# Editing a minibinder against gamma-glutamylcyclotransferase

How can a small protein grip a surface where charged side chains, aromatic rings and exposed backbone lie side by side? Burying nonpolar surface is favorable, but polar groups stripped of water need new partners. This loop-rich site on gamma-glutamylcyclotransferase from Thiotrichaceae poses that problem. All structures and outcomes here are computed, not measured.

Target sequence: MACFFGFGSLVNTATHRYQPVTAAKVDGWRRIWVNNKCYEHAFLSVEPDESSAIQGLMAQVPEDDWQELDTREVGYLRRVLTPQEWMTQAHCSDAPAALITSAPTNDTQMYVLQNGEYAQAAKPILWSYLETVLFGYYQWFGPEGVDNFIQSTGAWTSVLDDRSQPIYPRYVPAEGDAAEIIAHKISNLSQTV

Starting binder, 91 residues: SRERRFELLSAFAFAVISFFENGDRERLVEYAKEVFGKHEEVGQEFLNELAEIRKNEPDAQEKKVAFFFLFVEFKEKYPEVLGPFALPPSA

The two are predicted to dock like this:
């Protein structure tokens, strides 16, 4: 069975049903905000960077389900990761994420946005998208994972607060303690360039 | 509504990918009628371009990307038809 490595909304398991899942890390890449001509807002992608690593989620995908996942990721191409680039168990919660000991020999794939450029303020980041992503990171990596996401992601730009009428269709509002922490972190991003 | 348009476009994108994989034209045509509405000539032009992609691009992932940029091209060319539709957001 092939796996994906997710670094954005795919980390939030409320946005999909793929199982088993585990926390993972990819070395030699950094996460970035990108624009392309197809979207009116910024979305996440990745670029090579030998000094960086990305925390994220690895999940198995049944062969019959790849068509649906590719539909979700229609503007992205799948890229096969080398064994040197990824490893399981970056920083897991002990409880629900325990371990899915998957031994996929060579079939972990990552979605990379095509024809992307570093994000600019004219095509801002959606609060609803960013909150969904950060809530996923909170669930898997705790508040330290939210800080790691912010510090390790490049090309930050302005954030459009769309919470009253969410534009991101897979929006998952943060709950509990995460809601205030994430809202505070996003508010601080809106005040720094 | 934006939610309804997203659901429709997602279903249409799935039908396009299915058409690329196995030639299922019937479902593709039905969703195209909903997406393009009364603009049947534009819808037929788009379907013809999808058929050319299926014929000429051998790689499944490149077909998907070709469809993605074809949709953007048609959105620019026919904003009165596709302007309200946003492509499904991603990863």
């Amino acid at each position: 069975m092939a796996c994906f490595f997710g670094f954005g909304s795919l980390v939030n398991t409320a946005t999909h049903r793929y199982q088993p899942v585990t926390a993972a890390k990819v070395d030699g890449w950094r996460r970035i905000w990108v624009n392309n001509k197809c979207y009116e807002h910024a979305f996440l992608s990745v670029e090579p960077d030998e000094s960086s690593a990305i925390q994220g989620l690895m999940a198995q995908v049944p062969e019959d389900d790849w068509q649906e996942l590719d539909t979700r990721e229609v503007g992205y191409l799948r890229r096969v990761l080398t064994p040197q680039e990824w490893m399981t168990q970056a920083h897991c919660s002990d409880a629900p994420a325990a371990l899915i000991t998957s031994a996929p020999t060579n079939d972990t794939q990552m979605y990379v946005l095509q024809n992307g450029e570093y994000a600019q303020a004219a095509k801002p980041i959606l609060w609803s998208y960013l909150e969904t992503v950060l809530f996923g990171y909170y669930q898997w990596f705790g508040p330290e994972g939210v800080d790691n996401f912010i510090q390790s992601t490049g090309a930050w730009t302005s954030v459009l607060d769309d919470r009253s009428q969410p534009i991101y269709p897979r929006y998952v509002p943060a709950e509990g303690d995460a809601a205030e922490i994430i809202a505070h972190k996003i508010s601080n991003l809106s005040q720094t360039v | 509504s934006r939610e309804r348009r997203f659901e429709l476009l997602s279903a249409f994108a799935f039908a396009v990918i299915s058409f690329f994989e196995n030639g299922d034209r019937e479902r593709l045509v039905e969703y195209a009628k909903e997406v393009f509405g009364k603009h049947e000539e534009v819808g037929q032009e788009f379907l013809n371009e999808l058929a050319e992609i299926r014929k000429n691009e051998p790689d499944a992932q490149e077909k998907k990307v070709a469809f993605f940029f074809l949709f953007v091209e048609f959105k620019e060319k026919y904003p009165e038809v596709l302007g309200p539709f946003a492509l499904p957001p991603s990863a």

Each design is compared with its parent, the best design so far. Residues belong to the binder unless marked as the target's.

## R2W, A13H and Q61R

Arg2 rests on target Ile167, Ala13 grazes target Thr71, and Gln61 hydrogen-bonds to target Asp70 beside target Arg78. Would these edits be a step backward?

Result: Yes, predicted binding worsens sharply, and the parent stays. No reliable pose emerges. Arg61 may repel target Arg78, but its effect is not isolated.

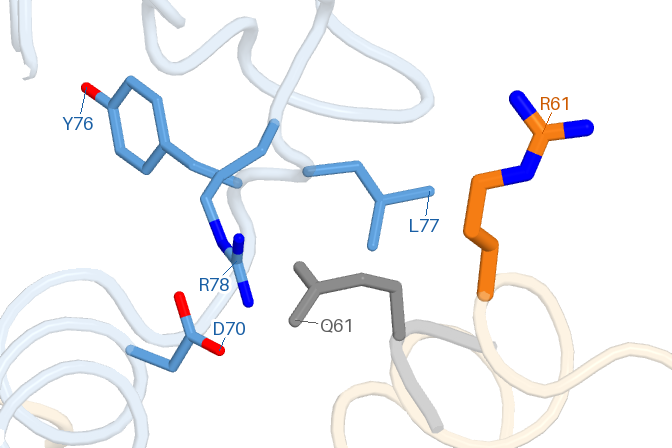
Q61R with target Asp70 and Arg78, showing the old side chain in gray, the new in orange and target residues in blue. Only one of the repeated predictions is pictured each time, with dashes for its possible hydrogen bonds; the text follows the consensus of the predictions, so the two can differ.

## S10Q and L87F

Ser10 grazes target Thr71, and Leu87, in the C-terminal loop, brushes target Cys38 and Tyr39. Say we make both edits: gain, loss or no real change?

Result: A large predicted gain, and both edits carry forward. Phe87 lies against target Tyr39 and Val74, while Gln10 makes only light contact. Lys75 gains a salt bridge to target Glu40, and Pro89 loses its hydrogen bond to target Arg170. Burial of the ring plausibly helps, though either edit could contribute.

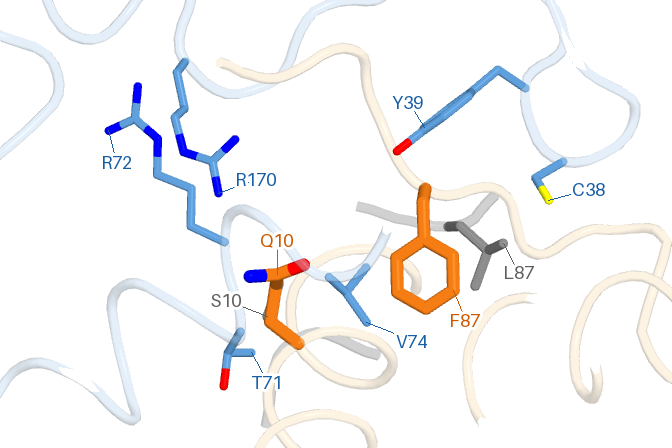
L87F and S10Q with target Tyr39, Thr71 and Val74.

## Q10R, F69T and A91Y

Gln10 skims target Thr71, Arg72 and Arg170, and Phe69 meets target Cys38 and Asn115. The terminal Ala91 nestles against target Phe7 and Tyr76. Do these edits strengthen binding?

Result: No, modelled binding weakens greatly, and the binder cannot be placed with confidence. Charge repulsion at position 10 or crowding at 91 could be responsible.

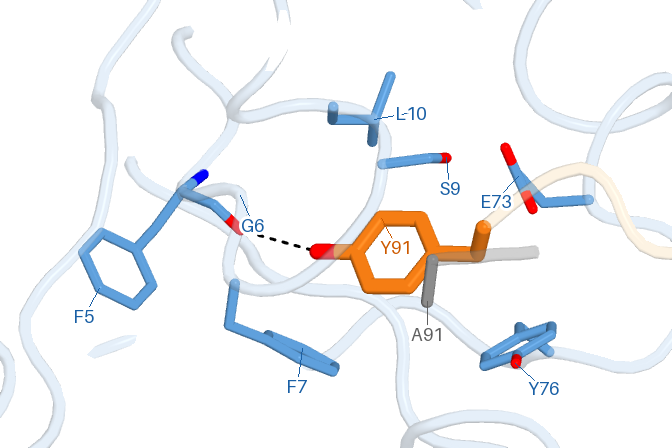
A91Y with target Phe7, Ser9 and Tyr76.

## F6L, F14G and K64V

Phe6 touches target Pro169, Phe14 covers target Gln67, Glu68 and Thr71, and Lys64 forms a salt bridge with target Asp70. Is this set expected to improve, impair or maintain binding?

Result: It likely impairs binding severely, leaving no dependable pose. Valine cannot form the salt bridge, and glycine removes a ring and may loosen the first helix.

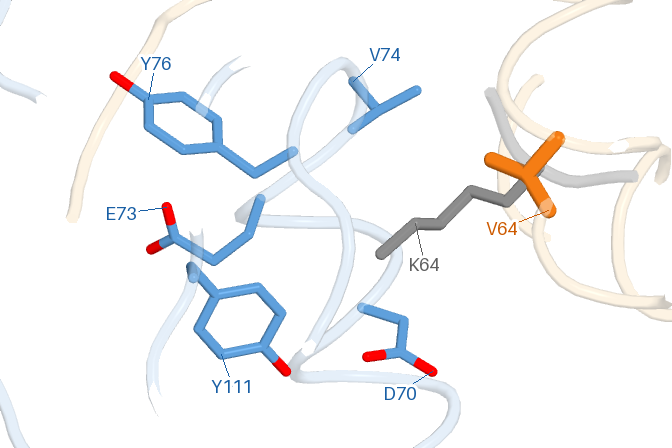
K64V with target Asp70, Glu73 and Tyr76.

## A51K, F69Y and S90F

Ala51 has no steady target contact, and Phe69 meets target Cys38 and Asn115. Ser90 hydrogen-bonds to target Glu73 and, through its backbone, to target Tyr76 and Tyr129. Are the edits beneficial, detrimental or neutral?

Result: Beneficial in the prediction, making this the parent. Phe90 settles against target Phe43 and the target stretch from Glu73 to Tyr76, keeping the bond to target Tyr129. Tyr69 makes only glancing contacts, and Lys51 no steady ones. Filling space at position 90 seems the likeliest benefit, though the edits come together.

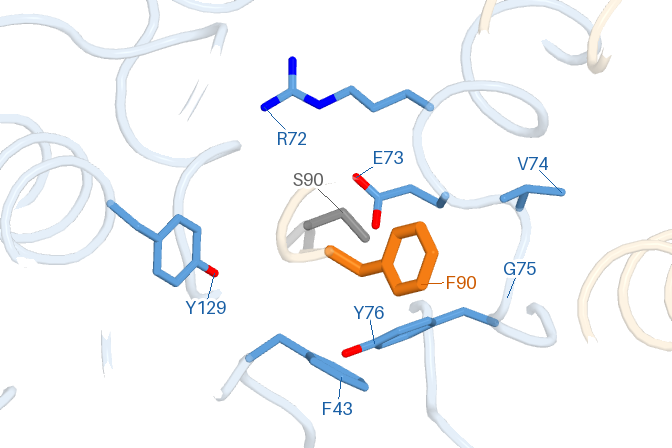
S90F with target Phe43, Val74, Tyr76 and Tyr129.

## Q10I, A13L and F90V

Gln10 and Ala13 sit lightly by target Thr71, while Phe90 spans target Phe43 and Tyr76. How do these edits alter the interaction?

Result: The computed interaction is greatly diminished, with no trustworthy pose. Valine may be too small to replace the ring, but the two helix edits could also hurt.

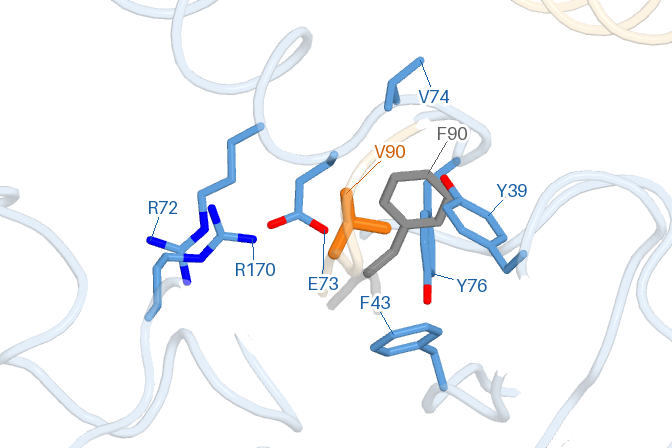
F90V with target Tyr39, Phe43 and Tyr76.

## F90K

Here only the ring lying against target Phe43 and Val74 is replaced. Would that be a step backward?

Result: Yes, predicted binding is far worse. Lys90 hydrogen-bonds to the backbone of target Arg72 but loses target Phe43, Val74 and Gly75. Poorer packing and a positive charge near target Arg170 probably outweigh the new bond.

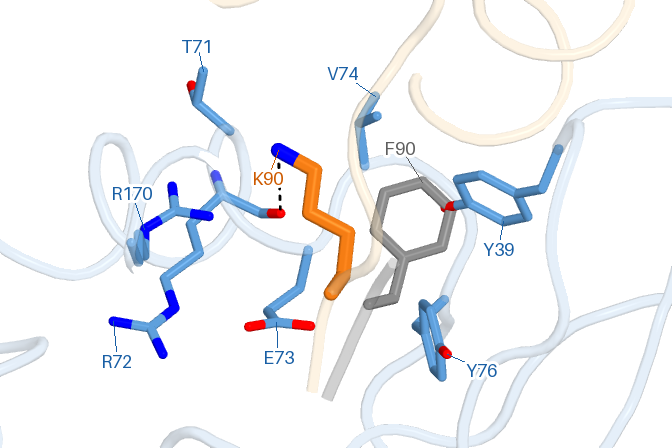
F90K with target Arg72, Tyr76 and Arg170.

## I17P, E62Y and F68H

Ile17 contacts target Gln67, Asp70 and Thr71, Glu62 leans on target Leu77, and Phe68 covers target Val74 and Gly75. Suppose all three change: gain, loss or neither?

Result: A heavy predicted loss, with the binder's placement uncertain. Proline may disrupt the first helix, and histidine may suit the nonpolar patch poorly.

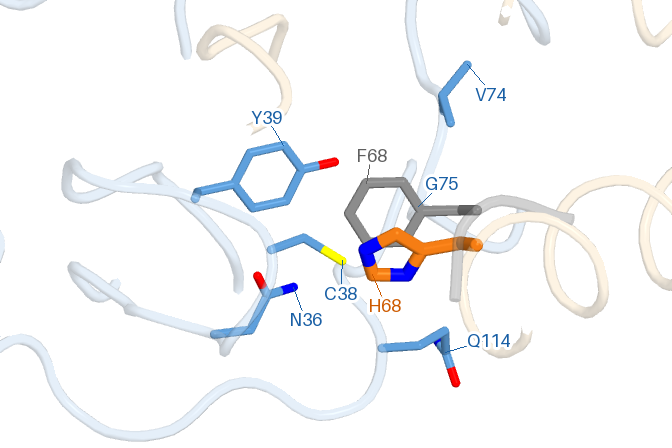
F68H with target Tyr39, Val74 and Gly75.

## F90H

Phe90, between target Phe43 and the target loop around Val74, becomes a smaller, more polar ring. Does stronger binding follow?

Result: No, modelled binding weakens markedly. His90 bonds to the backbone of target Arg72 but, like lysine, loses target Phe43, Val74 and Gly75. This suggests that size and hydrophobicity matter beyond aromaticity alone.

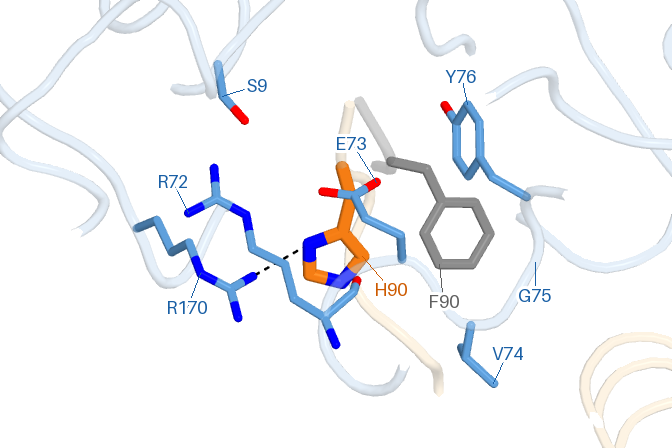
F90H with target Arg72, Glu73 and Tyr76.

## F14Y, K64Y and A91Q

Phe14 lies on the target helix around Gln67, Lys64 pairs with target Asp70, and Ala91 makes backbone hydrogen bonds with target Ser9 and Leu10. Should we expect improved, impaired or maintained binding?

Result: Binding is expected to be badly impaired, and no pose is convincing. Losing the salt bridge and enlarging the terminus are both plausible causes.

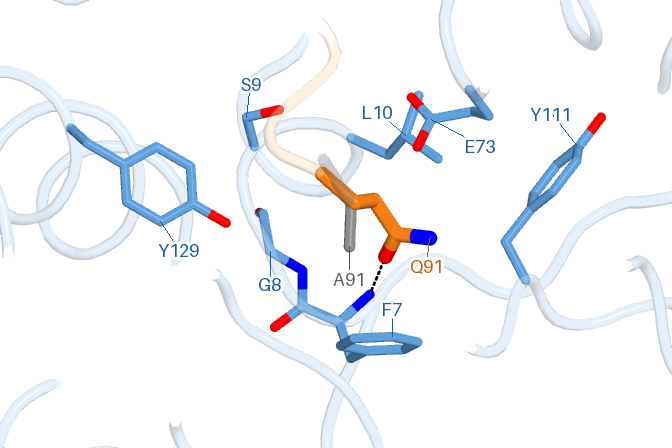
A91Q with target Phe7, Ser9 and Leu10.

## F67Y and P88Q

Phe67 touches target Val74, and Pro88 rests against target Tyr168 and Pro169. Which label fits: beneficial, detrimental or neutral?

Result: Strongly detrimental, as computed. Tyr67 keeps its contact. Gln88 gains a backbone hydrogen bond to target Arg170 but leaves target Tyr168, while Pro89 loses target Leu126 and Tyr129. Proline may hold the loop in shape, although the added hydroxyl at 67 could also be costly.

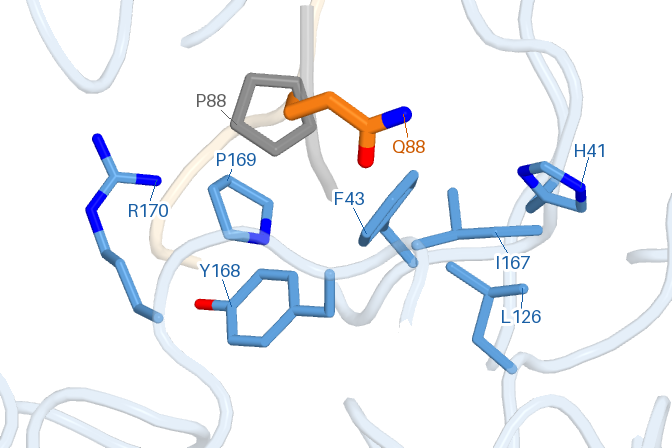
P88Q with target Tyr168, Pro169 and Arg170.

## R2W, F6N and E62V

Arg2, Phe6 and Glu62 contact target Ile167, Pro169 and Leu77, respectively. What happens to the interaction?

Result: The predicted interaction is much diminished. Trp2 meets target Pro169, while Asn6 and Val62 scarcely reach their partners. Losing the Phe6 ring may cost more than tryptophan restores.

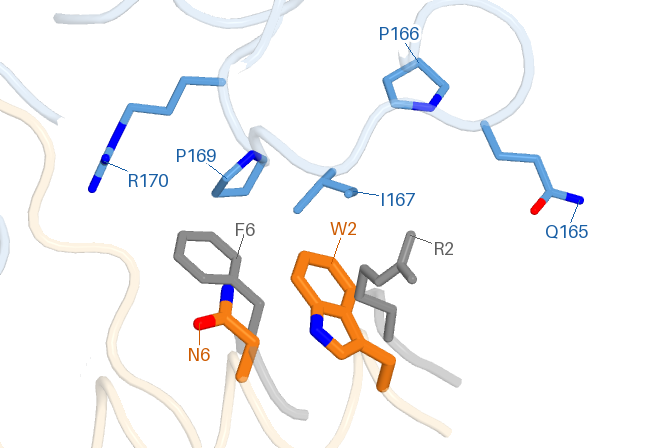
R2W and F6N with target Ile167 and Pro169.

## E62I

Glu62, in the fourth helix, leans on target Leu77. Would isoleucine be a step backward?

Result: No, it is a predicted step forward and becomes the parent. Ile62 only brushes target Leu77, so the contacts do not explain the gain.

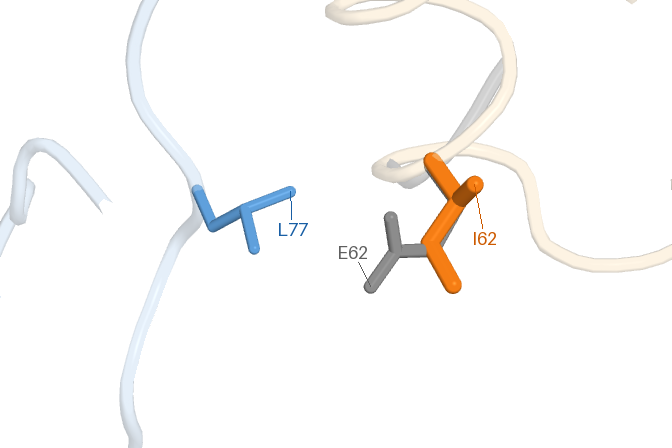
E62I with target Leu77.

## I62Y and A91F

Ile62 grazes target Leu77, and Ala91 fits among target Phe7, Leu44 and Tyr76. Say both become aromatic: gain, loss or no real change?

Result: A large computed loss. Tyr62 lies against target Leu77, and Phe91 reaches further target residues, including Tyr111, but loses the backbone-to-backbone bonds with target Ser9 and Leu10. The bulk may displace the terminus.

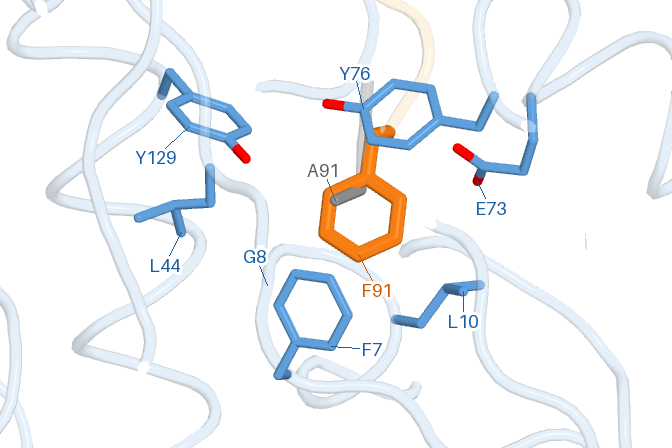
A91F with target Phe7, Leu10 and Leu44.

## K64Y

Besides pairing with target Asp70, Lys64 touches target Val74 and hydrogen-bonds to the backbone of target Glu73 and Tyr76. Does tyrosine give stronger binding?

Result: No, predicted binding falls steeply, and this edit alone leaves the pose unresolved. Tyrosine, like valine, presumably cannot replace an ammonium group that satisfies a carboxylate and backbone carbonyls together.

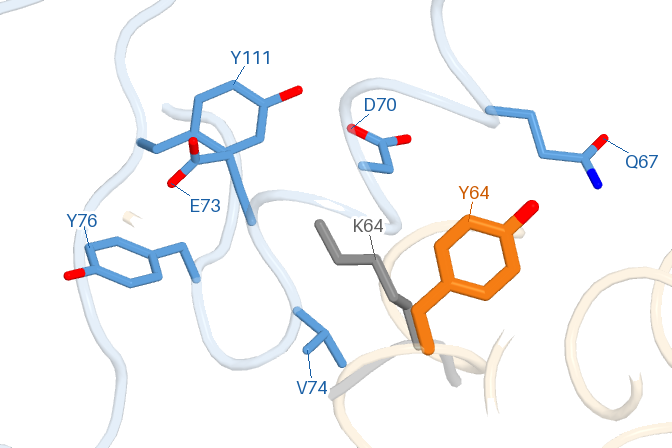
K64Y with target Asp70, Glu73 and Tyr76.

## V65L and A91P

Val65 contacts target Tyr76 and Leu77, while the Ala91 backbone bonds to target Ser9, Leu10 and Glu73. Is binding likely to improve, suffer or hold?

Result: It is predicted to suffer greatly. Leu65 trades target Tyr76 for target Gln114. Pro91 shifts toward target Tyr39 and Phe43, losing the bonds to target Leu10 and Glu73. Proline's rigid ring and missing amide hydrogen may be responsible.

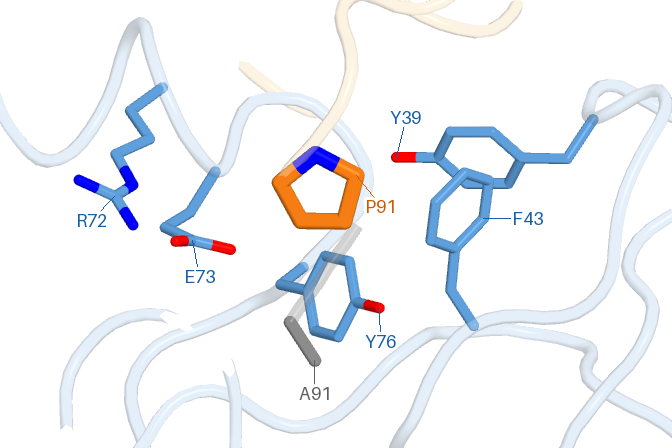
A91P with target Tyr39, Phe43 and Glu73, the old binder overlaid on the new pose.

## Q10K

Gln10 lightly touches target Thr71, Arg72 and Arg170. Is lysine beneficial, detrimental or neutral?

Result: Highly detrimental in the model. Lys10 retains only a faint contact with target Thr71, and Pro88 loses target Tyr168. Repulsion from the target arginines is a reasonable inference, consistent with the design containing Q10R.

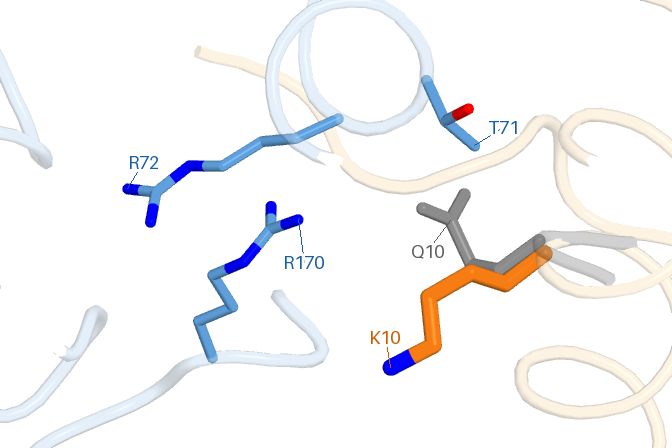
Q10K with target Thr71, Arg72 and Arg170.

## Which design ranks highest?

The E62I design, which also carries S10Q, A51K, F69Y, L87F and S90F, is predicted to bind far better than the start, with a confidently modelled interface.

Final sequence: SRERRFELLQAFAFAVISFFENGDRERLVEYAKEVFGKHEEVGQEFLNELKEIRKNEPDAQIKKVAFFYLFVEFKEKYPEVLGPFAFPPFA

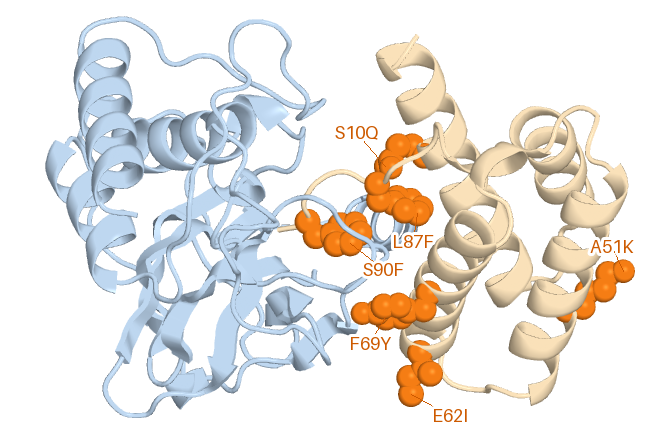
The final complex, with the target pale blue, the binder pale orange and side chains that differ from the start as orange spheres.

## What does this target want from a binder?

The predictions favor a closely fitted C-terminal loop: phenylalanine at 87 and 90 near target Tyr39 and Val74, prolines at 88 and 89, and a small Ala91 whose backbone bonds to target Ser9 and Leu10. They also favor Lys64 opposite target Asp70, with nonpolar support from Phe6, Phe14, Ile17 and Phe68. Single edits support Lys64, Phe90, Gln10 over lysine and Ile62 over glutamate. The other preferences rest on combined edits or modelled contacts.

The predictions disfavor positive charge near target Arg72 and Arg170, polar replacements for Phe90 and loss of the charge at 64. Designs with bulk or proline at 91 also fare poorly, even when they add contacts.